Engineer: Which surface of the target, a DUF951 domain-containing protein from Criibacterium, does this 73-residue minibinder cover?

The target sequence: MEIKKSNEIAGKYLVLDNANEVASFIFQKQELEPYSNIKNGKWLSNFDYVSIYNIQTGINSSDLVDKIITLAINTCKKKQIRSLRSHIIKNNDEYKTILKSHGFKHCGFVNIEEIEYAAYELLVIPYVLGDRVMLKKEHPCGGNTFKISRLGMDIKLECEKCGSIVWLKRSDLNKRVKKRL

The starting binder: MTIDFTGIDSQGRLYVQLSDGRIFRASAELLGVSTDQADAVLDNGEQVLDEDEMSPEVLEMLRAFRQLSREFD

Predicted complex (target, then binder):
Amino acid sequence: MEIKKSNEIAGKYLVLDNANEVASFIFQKQELEPYSNIKNGKWLSNFDYVSIYNIQTGINSSDLVDKIITLAINTCKKKQIRSLRSHIIKNNDEYKTILKSHGFKHCGFVNIEEIEYAAYELLVIPYVLGDRVMLKKEHPCGGNTFKISRLGMDIKLECEKCGSIVWLKRSDLNKRVKKRL
Amino acid sequence: MTIDFTGIDSQGRLYVQLSDGRIFRASAELLGVSTDQADAVLDNGEQVLDEDEMSPEVLEMLRAFRQLSREFD
């Protein structure tokens, strides 16, 4: 499998198998204006994002779609891009299943050229030092806003109201985050 | 399958860990990285497979990752 940038369409990539095109996809940093108008939901973050969409494959190609999503996620990790967004036609259940298997969350709907798409986001890098989060449960002091002061096996959070320290596993923090500030 | 991290052992050798937990020793050229870009240090005691033990599928994915990450600037 070989990846080649398209000469014809900005942000388009071609997947070649023995010099034959077997897939294409859009993968780009450029902001999509329709994403700012998401409906019936909200994005997980206001992070700068990269989008992946219009994954086009031949017959019987769910494995190839999975590989393309894998490559996109790893490229975001390497480039220190915190958010990967996608949009898919509502009736594409196979692609929805693949996105969900990689941890993408359904965030709402976007309209692009009068077509409604289901919008998905993956936080490839969900936490960095200095991030501020609002947790679902208040600290006993009444504060619910915390600053991330250490990232390791466990995450150290400091309550912004009283300064108390909370240590949470990443999985626990993921469940407790109400809003990213 | 995803590439969870690139790692460096205590002797400066480059490693890749896949989402299924397999760990391979890989050249910086195959990973498309330098030693200063590694994401983590590997723990002692994990089984490490040599690059020549990688399946054709794993090699294909790592090569494609290098190509995409190089083209995506």
């Amino acid at each position: 499998m070989e990846i080649k940038k398209s000469n014809e369409i900005a942000g388009k990539y071609l997947v070649l198998d023995n010099a034959n095109e077997v897939a294409s996809f859009i993968f780009q940093k450029q902001e999509l204006e329709p994403y700012s108008n998401i409906k019936n939901g909200k994005w997980l973050s206001n992070f700068d994002y990269v989008s992946i969409y219009n994954i086009q494959t031949g017959i019987n190609s769910s494995d190839l779609v999975d590989k393309i999503i894998t490559l996109a996620i790893n490229t975001c990790k390497k480039k220190q891009i915190r958010s990967l967004r996608s949009h898919i036609i509502k009736n594409n259940d196979e692609y929805k299943t693949i996105l969900k298997s990689h941890g993408f969350k359904h965030c709402g709907f976007v309209n692009i050229e009068e077509i409604e798409y289901a919008a998905y986001e993956l936080l490839v890098i969900p936490y960095v030092l200095g991030d501020r989060v609002m947790l679902k449960k208040e600290h006993p002091c009444g504060g619910n806003t915390f600053k991330i002061s250490r990232l390791g096996m466990d995450i150290k959070l400091e309550c912004e109201k009283c300064g108390s320290i909370v240590w949470l596993k990443r999985s626990d923090l993921n469940k407790r985050v109400k809003k990213r500030l | 399958m995803t590439i969870d991290f690139t790692g460096i052992d205590s002797q400066g050798r480059l490693y890749v860990q896949l989402s299924d937990g397999r760990i391979f020793r890989a050249s910086a050229e195959l990973l498309g990285v330098s030693t200063d870009q590694a994401d983590a240090v590997l723990d002692n005691g994990e089984q490490v497979l040599d690059e020549d033990e990688m399946s054709p599928e794993v090699l294909e994915m790592l090569r494609a990752f290098r190509q995409l990450s190089r083209e995506f600037d």

Analyst: It covers the target helix running through Lys67, Leu71, Asn74 and Lys78, the neighboring strand residues Tyr13, Phe25 and Phe27, and the target's N-terminus. The binder meets this surface mainly with its second helix. All structures and binding changes here are computed, not measured. Each candidate is compared with the template, the best design so far.

Engineer: Is predicted binding preserved with Thr2→Ser + Gln67→Arg in the binder?

Analyst: No, it's greatly reduced. Binder Thr2, in a loop, only grazes target Thr70 and Asn74, while Gln67, in the second helix, rests against target Glu2 and hydrogen-bonds to the backbone of target Ile3. The candidate has no reliable pose, so neither edit can be singled out.

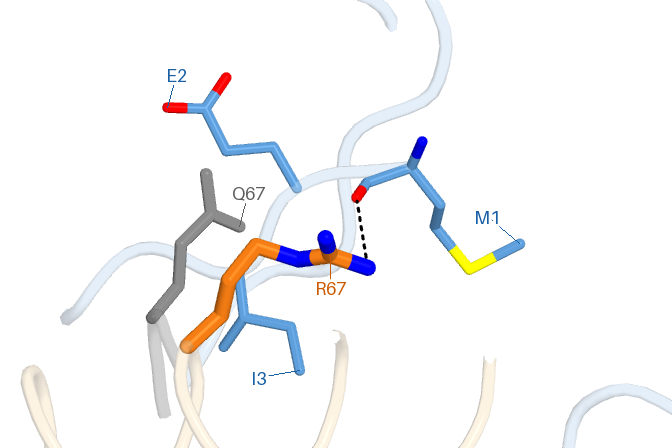
Gln67→Arg near target Met1, Glu2 and Ile3, with the old side chain gray, the new one orange and target residues blue. In every panel, a dashed line is a polar contact in that particular model; the discussion ignores those that don't recur across predictions.

Engineer: True or false: Met61→Lys + Gln67→Arg makes a weaker binder.

Analyst: True, it's predicted to be much weaker, again without a dependable pose. Binder Met61, in the second helix, lies against target Lys67, Thr70 and Leu71. Lysine would bring positive charge beside a lysine and a leucine, a plausible mismatch, but the accompanying arginine prevents a clean attribution.

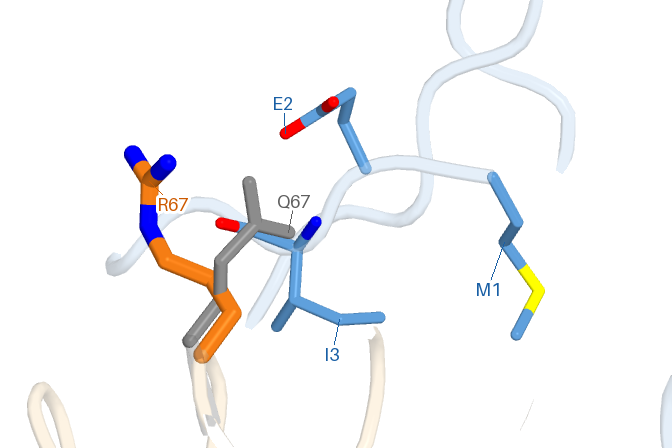
Gln67→Arg beside target Met1, Glu2 and Ile3.

Engineer: Does Phe72→Tyr tend to improve or spoil binding?

Analyst: It spoils predicted binding badly. Binder Phe72 ends the second helix, nestled among target residues including Phe27, Val50, Thr75 and Ile81. No trustworthy pose emerges with tyrosine, but its extra hydroxyl may lack room or a partner in these largely nonpolar surroundings.

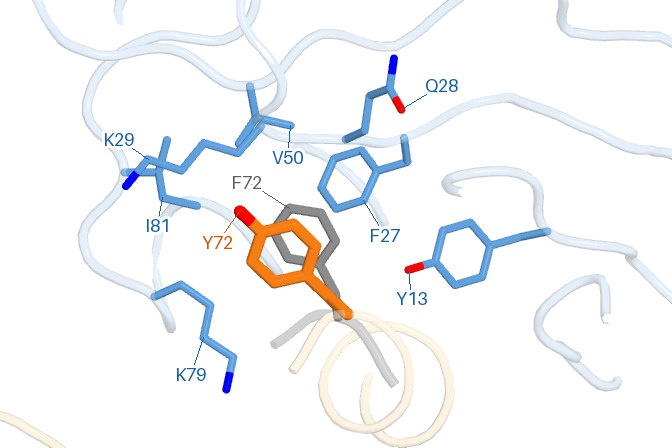
Phe72→Tyr among target Phe27, Val50, Lys79 and Ile81.

Engineer: With Glu60→Met + Asp73→Ile, would you call the binder stronger or weaker?

Analyst: Neither; the prediction is comparable to before. In the binder's second helix, methionine leans on target Met1 just as glutamate does. At the binder's tail, isoleucine drops a glancing contact with target Lys29. Binder Glu57 gains a salt bridge to target Lys67, with no net benefit.

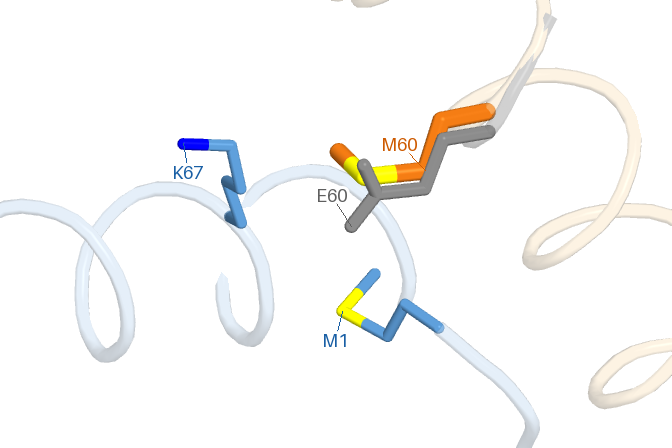
Glu60→Met near target Met1 and Lys67.

Engineer: Could Phe65→Val weaken the interaction?

Analyst: Unlikely; it's predicted to strengthen it, and this becomes the template. In the binder's second helix, valine keeps the phenylalanine's contacts with target Asn74 and Lys78 and adds Leu71. Binder Leu68 also reaches target Thr75, although binder Ser69 loses its hydrogen bonds to target Lys78 and Lys79. The smaller side chain may let the helices fit together better.

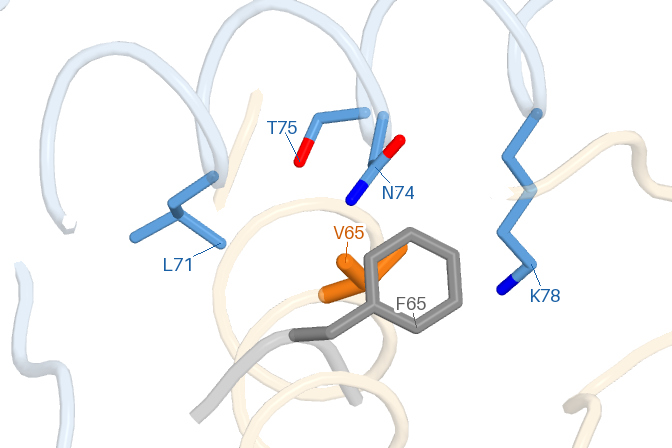
Phe65→Val facing target Leu71, Asn74, Thr75 and Lys78.

Engineer: How does Asp4→Ala look for binding?

Analyst: Unremarkable, with predicted binding about unchanged. Binder Asp4, on the first strand, forms a salt bridge with target Lys77, and alanine makes no lasting contact. Exposed charge pairs compete with water, which may explain why this one is dispensable.

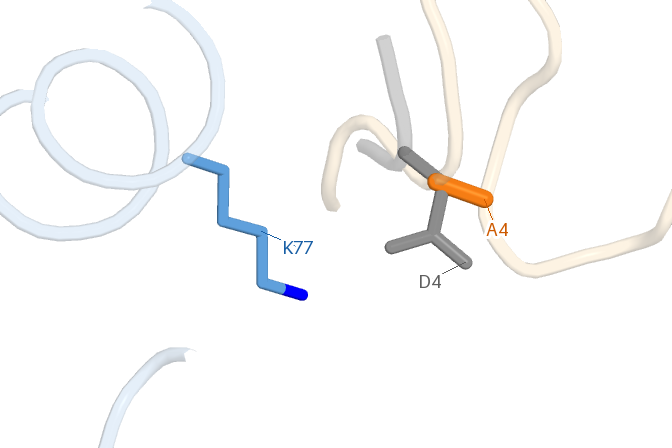
Asp4→Ala beside target Lys77.

Engineer: Is binding preserved in the Leu49→Phe candidate?

Analyst: Yes, essentially preserved in the prediction. Neither side chain at this binder loop position makes steady contact with the target, so the ring has no apparent partner.

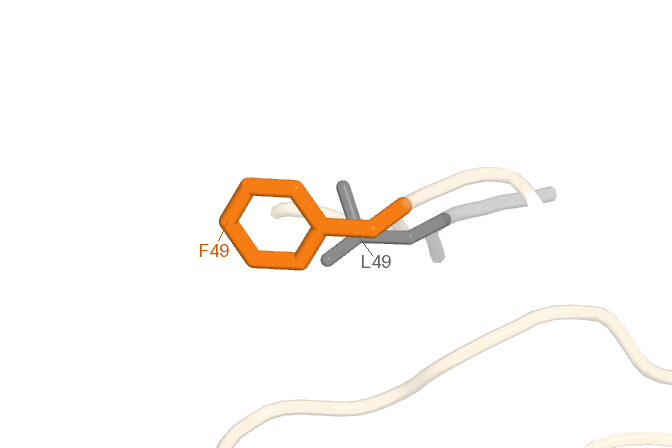
Leu49→Phe, with no target residue close enough to draw.

Engineer: True or false: Ser69→Trp weakens binding.

Analyst: True, the predicted drop is large. Binder Ser69, in the second helix, sits against target Lys78. Tryptophan touches both Lys78 and Lys79, while binder Asp4 loses its salt bridge. Since alanine shows that bridge to be expendable, crowding by the bulky ring is a likelier explanation.

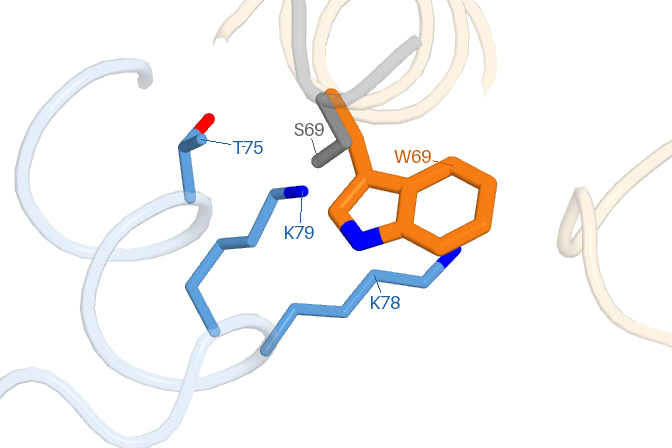
Ser69→Trp next to target Thr75, Lys78 and Lys79.

Engineer: Does Gln67→Lys help or hurt?

Analyst: It seems to do neither in the prediction. The lysine lies against target Ile3, giving up glutamine's backbone hydrogen bond there and its contact with target Glu2. Binder Glu71 gains a hydrogen bond to the backbone of target Lys5, perhaps compensating.

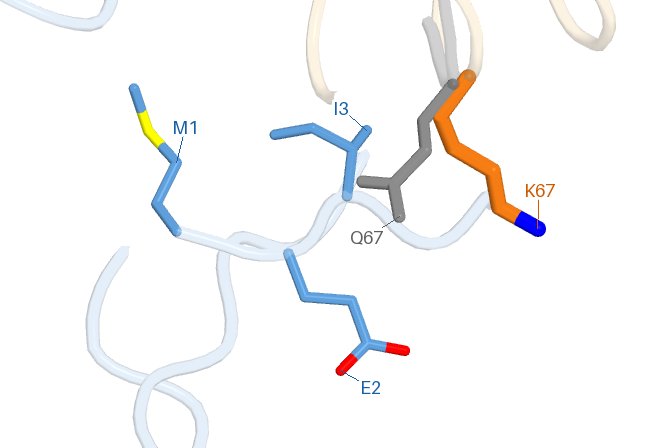
Gln67→Lys alongside target Met1, Glu2 and Ile3.

Engineer: Would Phe72→Leu give a stronger or weaker binder?

Analyst: Neither; computed binding is comparable. Leucine retains target Phe27, Lys29 and Val50, trading Gln28 for Lys79. Together with the tyrosine result, this suggests that nonpolar character matters more here than an aromatic ring.

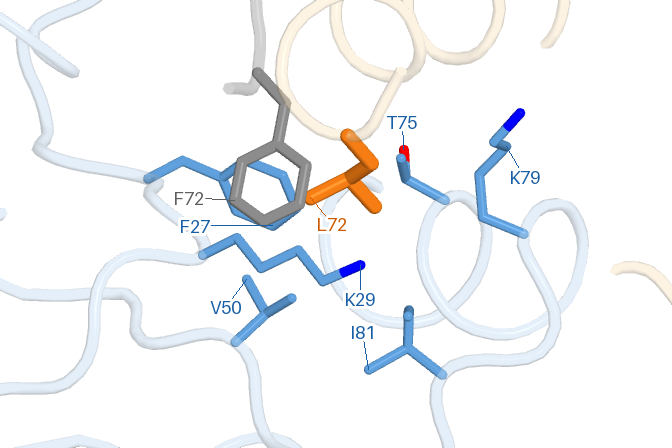
Phe72→Leu near target Phe27, Lys29, Val50 and Lys79, with the old binder laid onto the new pose.

Engineer: Could Gly32→Pro + Leu68→Phe weaken the interaction?

Analyst: Unlikely; the pair is predicted to strengthen it greatly, and both edits enter the template. In a binder loop, proline loses glycine's backbone hydrogen bond to target Lys78. In the second helix, phenylalanine meets the same target residues as leucine: Ile3, Tyr13, Phe25, Phe27, Leu71 and Thr75. Binder Asp4 switches from target Lys77 to Lys78, binder Thr2 reaches target Gln80, and binder Ile3 leaves target Asn74. The ring may fill the aromatic patch better, and proline may stiffen the loop, but their contributions can't be separated.

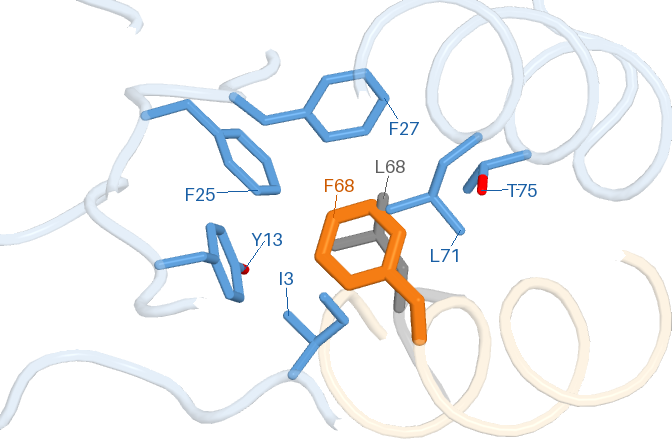
Leu68→Phe among target Ile3, Tyr13, Phe25, Phe27, Leu71 and Thr75.

Engineer: How does Thr2→Ser + Gln67→Arg look on this template?

Analyst: Unremarkable; predicted binding holds about level. Serine loosens the contact with target Gln80, and arginine hydrogen-bonds to the backbone of target Met1 instead of Ile3. This same pair severely hurts the starting design, so perhaps a better-seated interface tolerates more change at its edges.

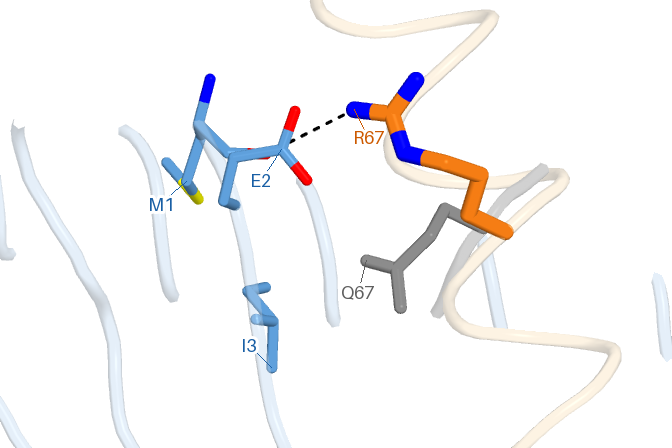
Gln67→Arg by target Met1, Glu2 and Ile3.

Engineer: Is binding preserved with Gln37→Leu?

Analyst: Yes, it's expected to stay much the same. Binder Gln37, in a loop, hydrogen-bonds to the backbone of target Gly152 and rests on target Arg170. Leucine does neither, but binder Thr35 picks up Arg170, possibly offsetting the loss.

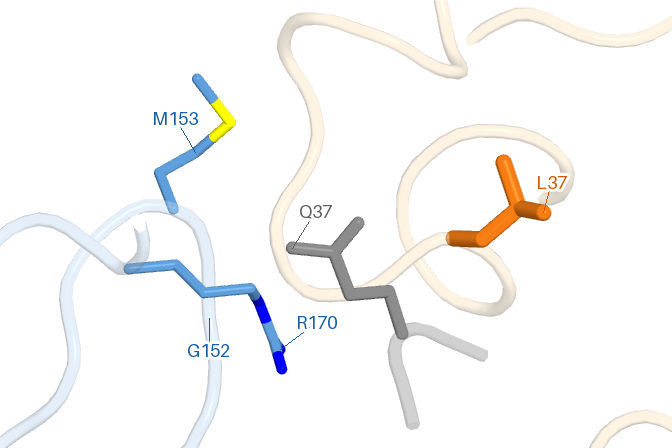
Gln37→Leu near target Gly152, Met153 and Arg170.

Engineer: True or false: Phe5→Pro + Phe72→Leu makes a weaker binder.

Analyst: True, far weaker in the prediction. Proline loses the contact that binder Phe5 makes with target Asn74, and neighboring Thr6 loses its hydrogen bond to target Lys77. Leucine still touches target Tyr13 and Phe27. Proline lacks a backbone NH and could distort the first strand, making it the likelier cause, though leucine is tested alone only on an earlier template.

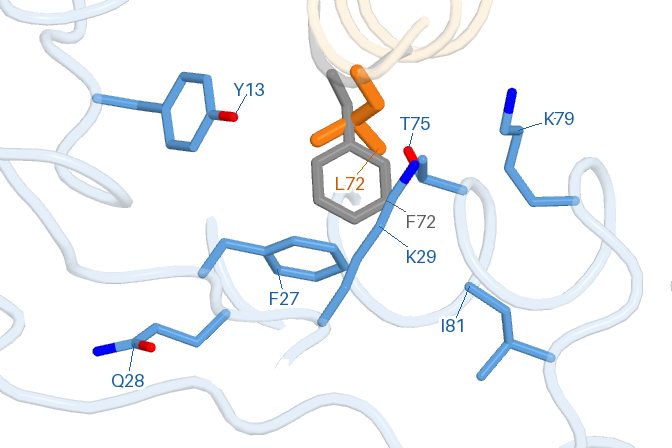
Phe72→Leu near target Tyr13, Phe27 and Lys29.

Engineer: Does Asp4→Trp tend to improve binding or spoil it?

Analyst: It's predicted to spoil it severely. The salt bridge to target Lys78 disappears, and tryptophan merely brushes target Lys77. The binder shifts, with its Asp36 and Gln37 both losing target Arg170. The ring may be too large for the original arrangement.

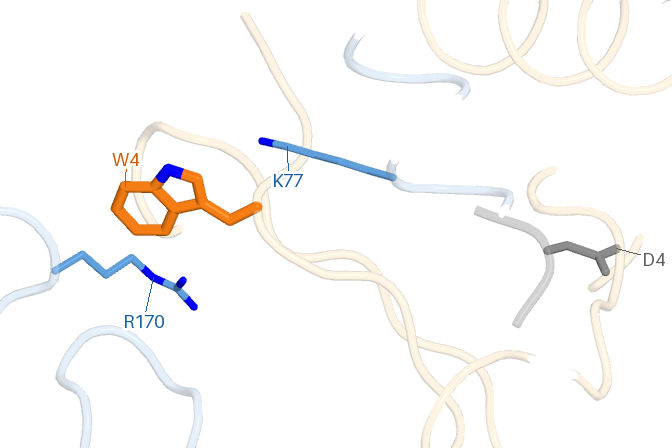
Asp4→Trp near target Lys77 and Arg170, with the old binder laid onto the new pose.

Engineer: And Asp4→Ala on the current template: stronger or weaker?

Analyst: Neither; the prediction barely moves. Alanine gives up the salt bridge but forms a backbone-to-backbone hydrogen bond with target Lys78. That points to tryptophan's bulk, more than the missing charge, as its problem.

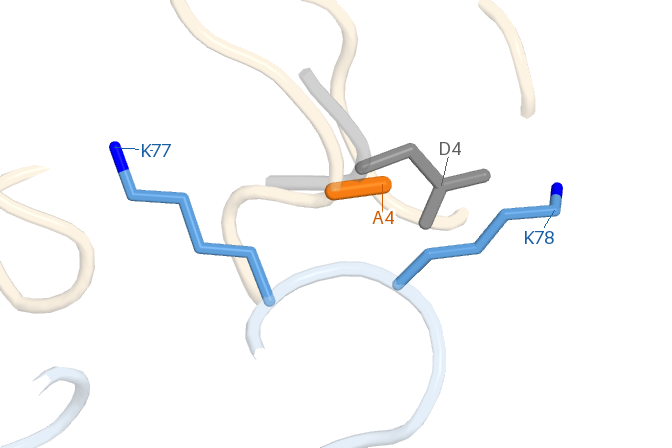
Asp4→Ala beside target Lys77 and Lys78.

Engineer: Could Glu60→Gly weaken the interaction?

Analyst: Unlikely; modelled binding stays similar. Binder Glu60 hydrogen-bonds to the backbone of target Met1, and glycine has no steady contact. As with the earlier methionine, this suggests the glutamate contributes little.

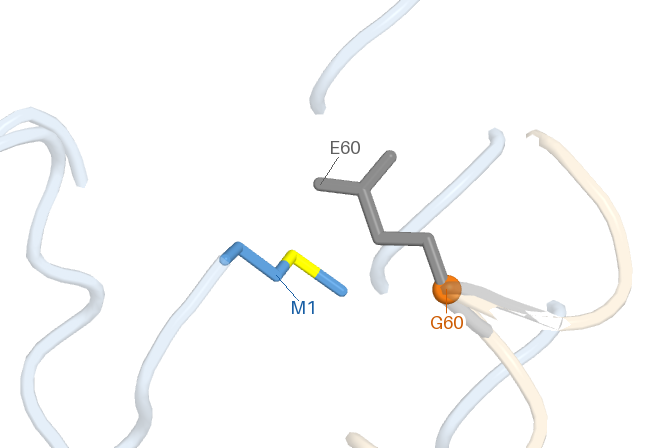
Glu60→Gly near target Met1.

Engineer: How does Asp36→Trp + Ala64→Pro look?

Analyst: Poor; predicted binding deteriorates sharply, and no convincing pose remains. Binder Asp36, in a loop, forms a salt bridge with target Arg170, while binder Ala64 lightly touches target Met1 and Leu71. Tryptophan removes the charge and proline could kink the second helix, so either or both may be responsible.

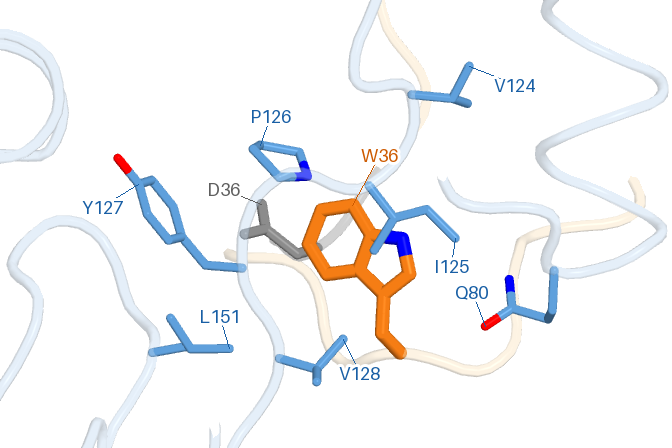
Asp36→Trp near target Val124, Ile125, Tyr127 and Leu151, with the candidate laid onto the earlier design's pose.

Engineer: Which design comes out best overall?

Analyst: The one carrying Gly32→Pro + Phe65→Val + Leu68→Phe. It has a confidently modelled interface and is predicted to bind far better than the start.

Its sequence: MTIDFTGIDSQGRLYVQLSDGRIFRASAELLPVSTDQADAVLDNGEQVLDEDEMSPEVLEMLRAVRQFSREFD

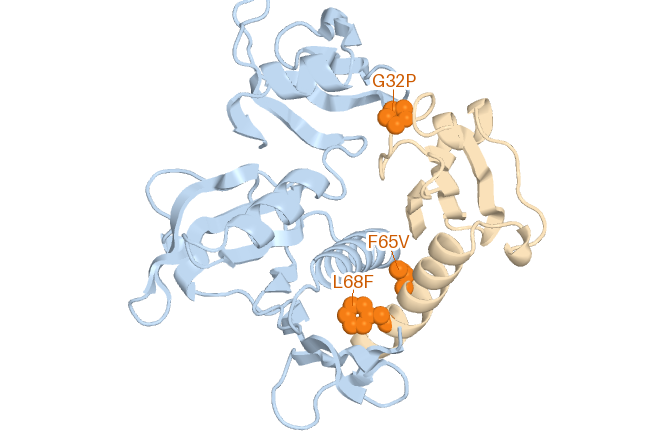
The whole final complex, with the target pale blue, the binder pale orange and side chains that differ from the start as orange spheres.

Engineer: What does this target want from a binder?

Analyst: The predictions favor a nonpolar face on the binder's second helix: Met61 against target Thr70 and Leu71, a compact valine at 65 against target Leu71 and Asn74, and phenylalanine at 68 in the aromatic patch, supported only in combination with binder Pro32. Binder position 72 suits phenylalanine or, on an earlier template, leucine, but the added hydroxyl of tyrosine is disfavored.

Near target Lys78, they favor small side chains at binder positions 4 and 69 over tryptophan. The polar contacts of binder Asp4, Gln37 and Glu60 each appear dispensable, while tolerance at 67 may depend on the template. Proline in the first strand or second helix, lysine at 61 and tryptophan at 36 are best avoided, although each is seen only alongside another edit.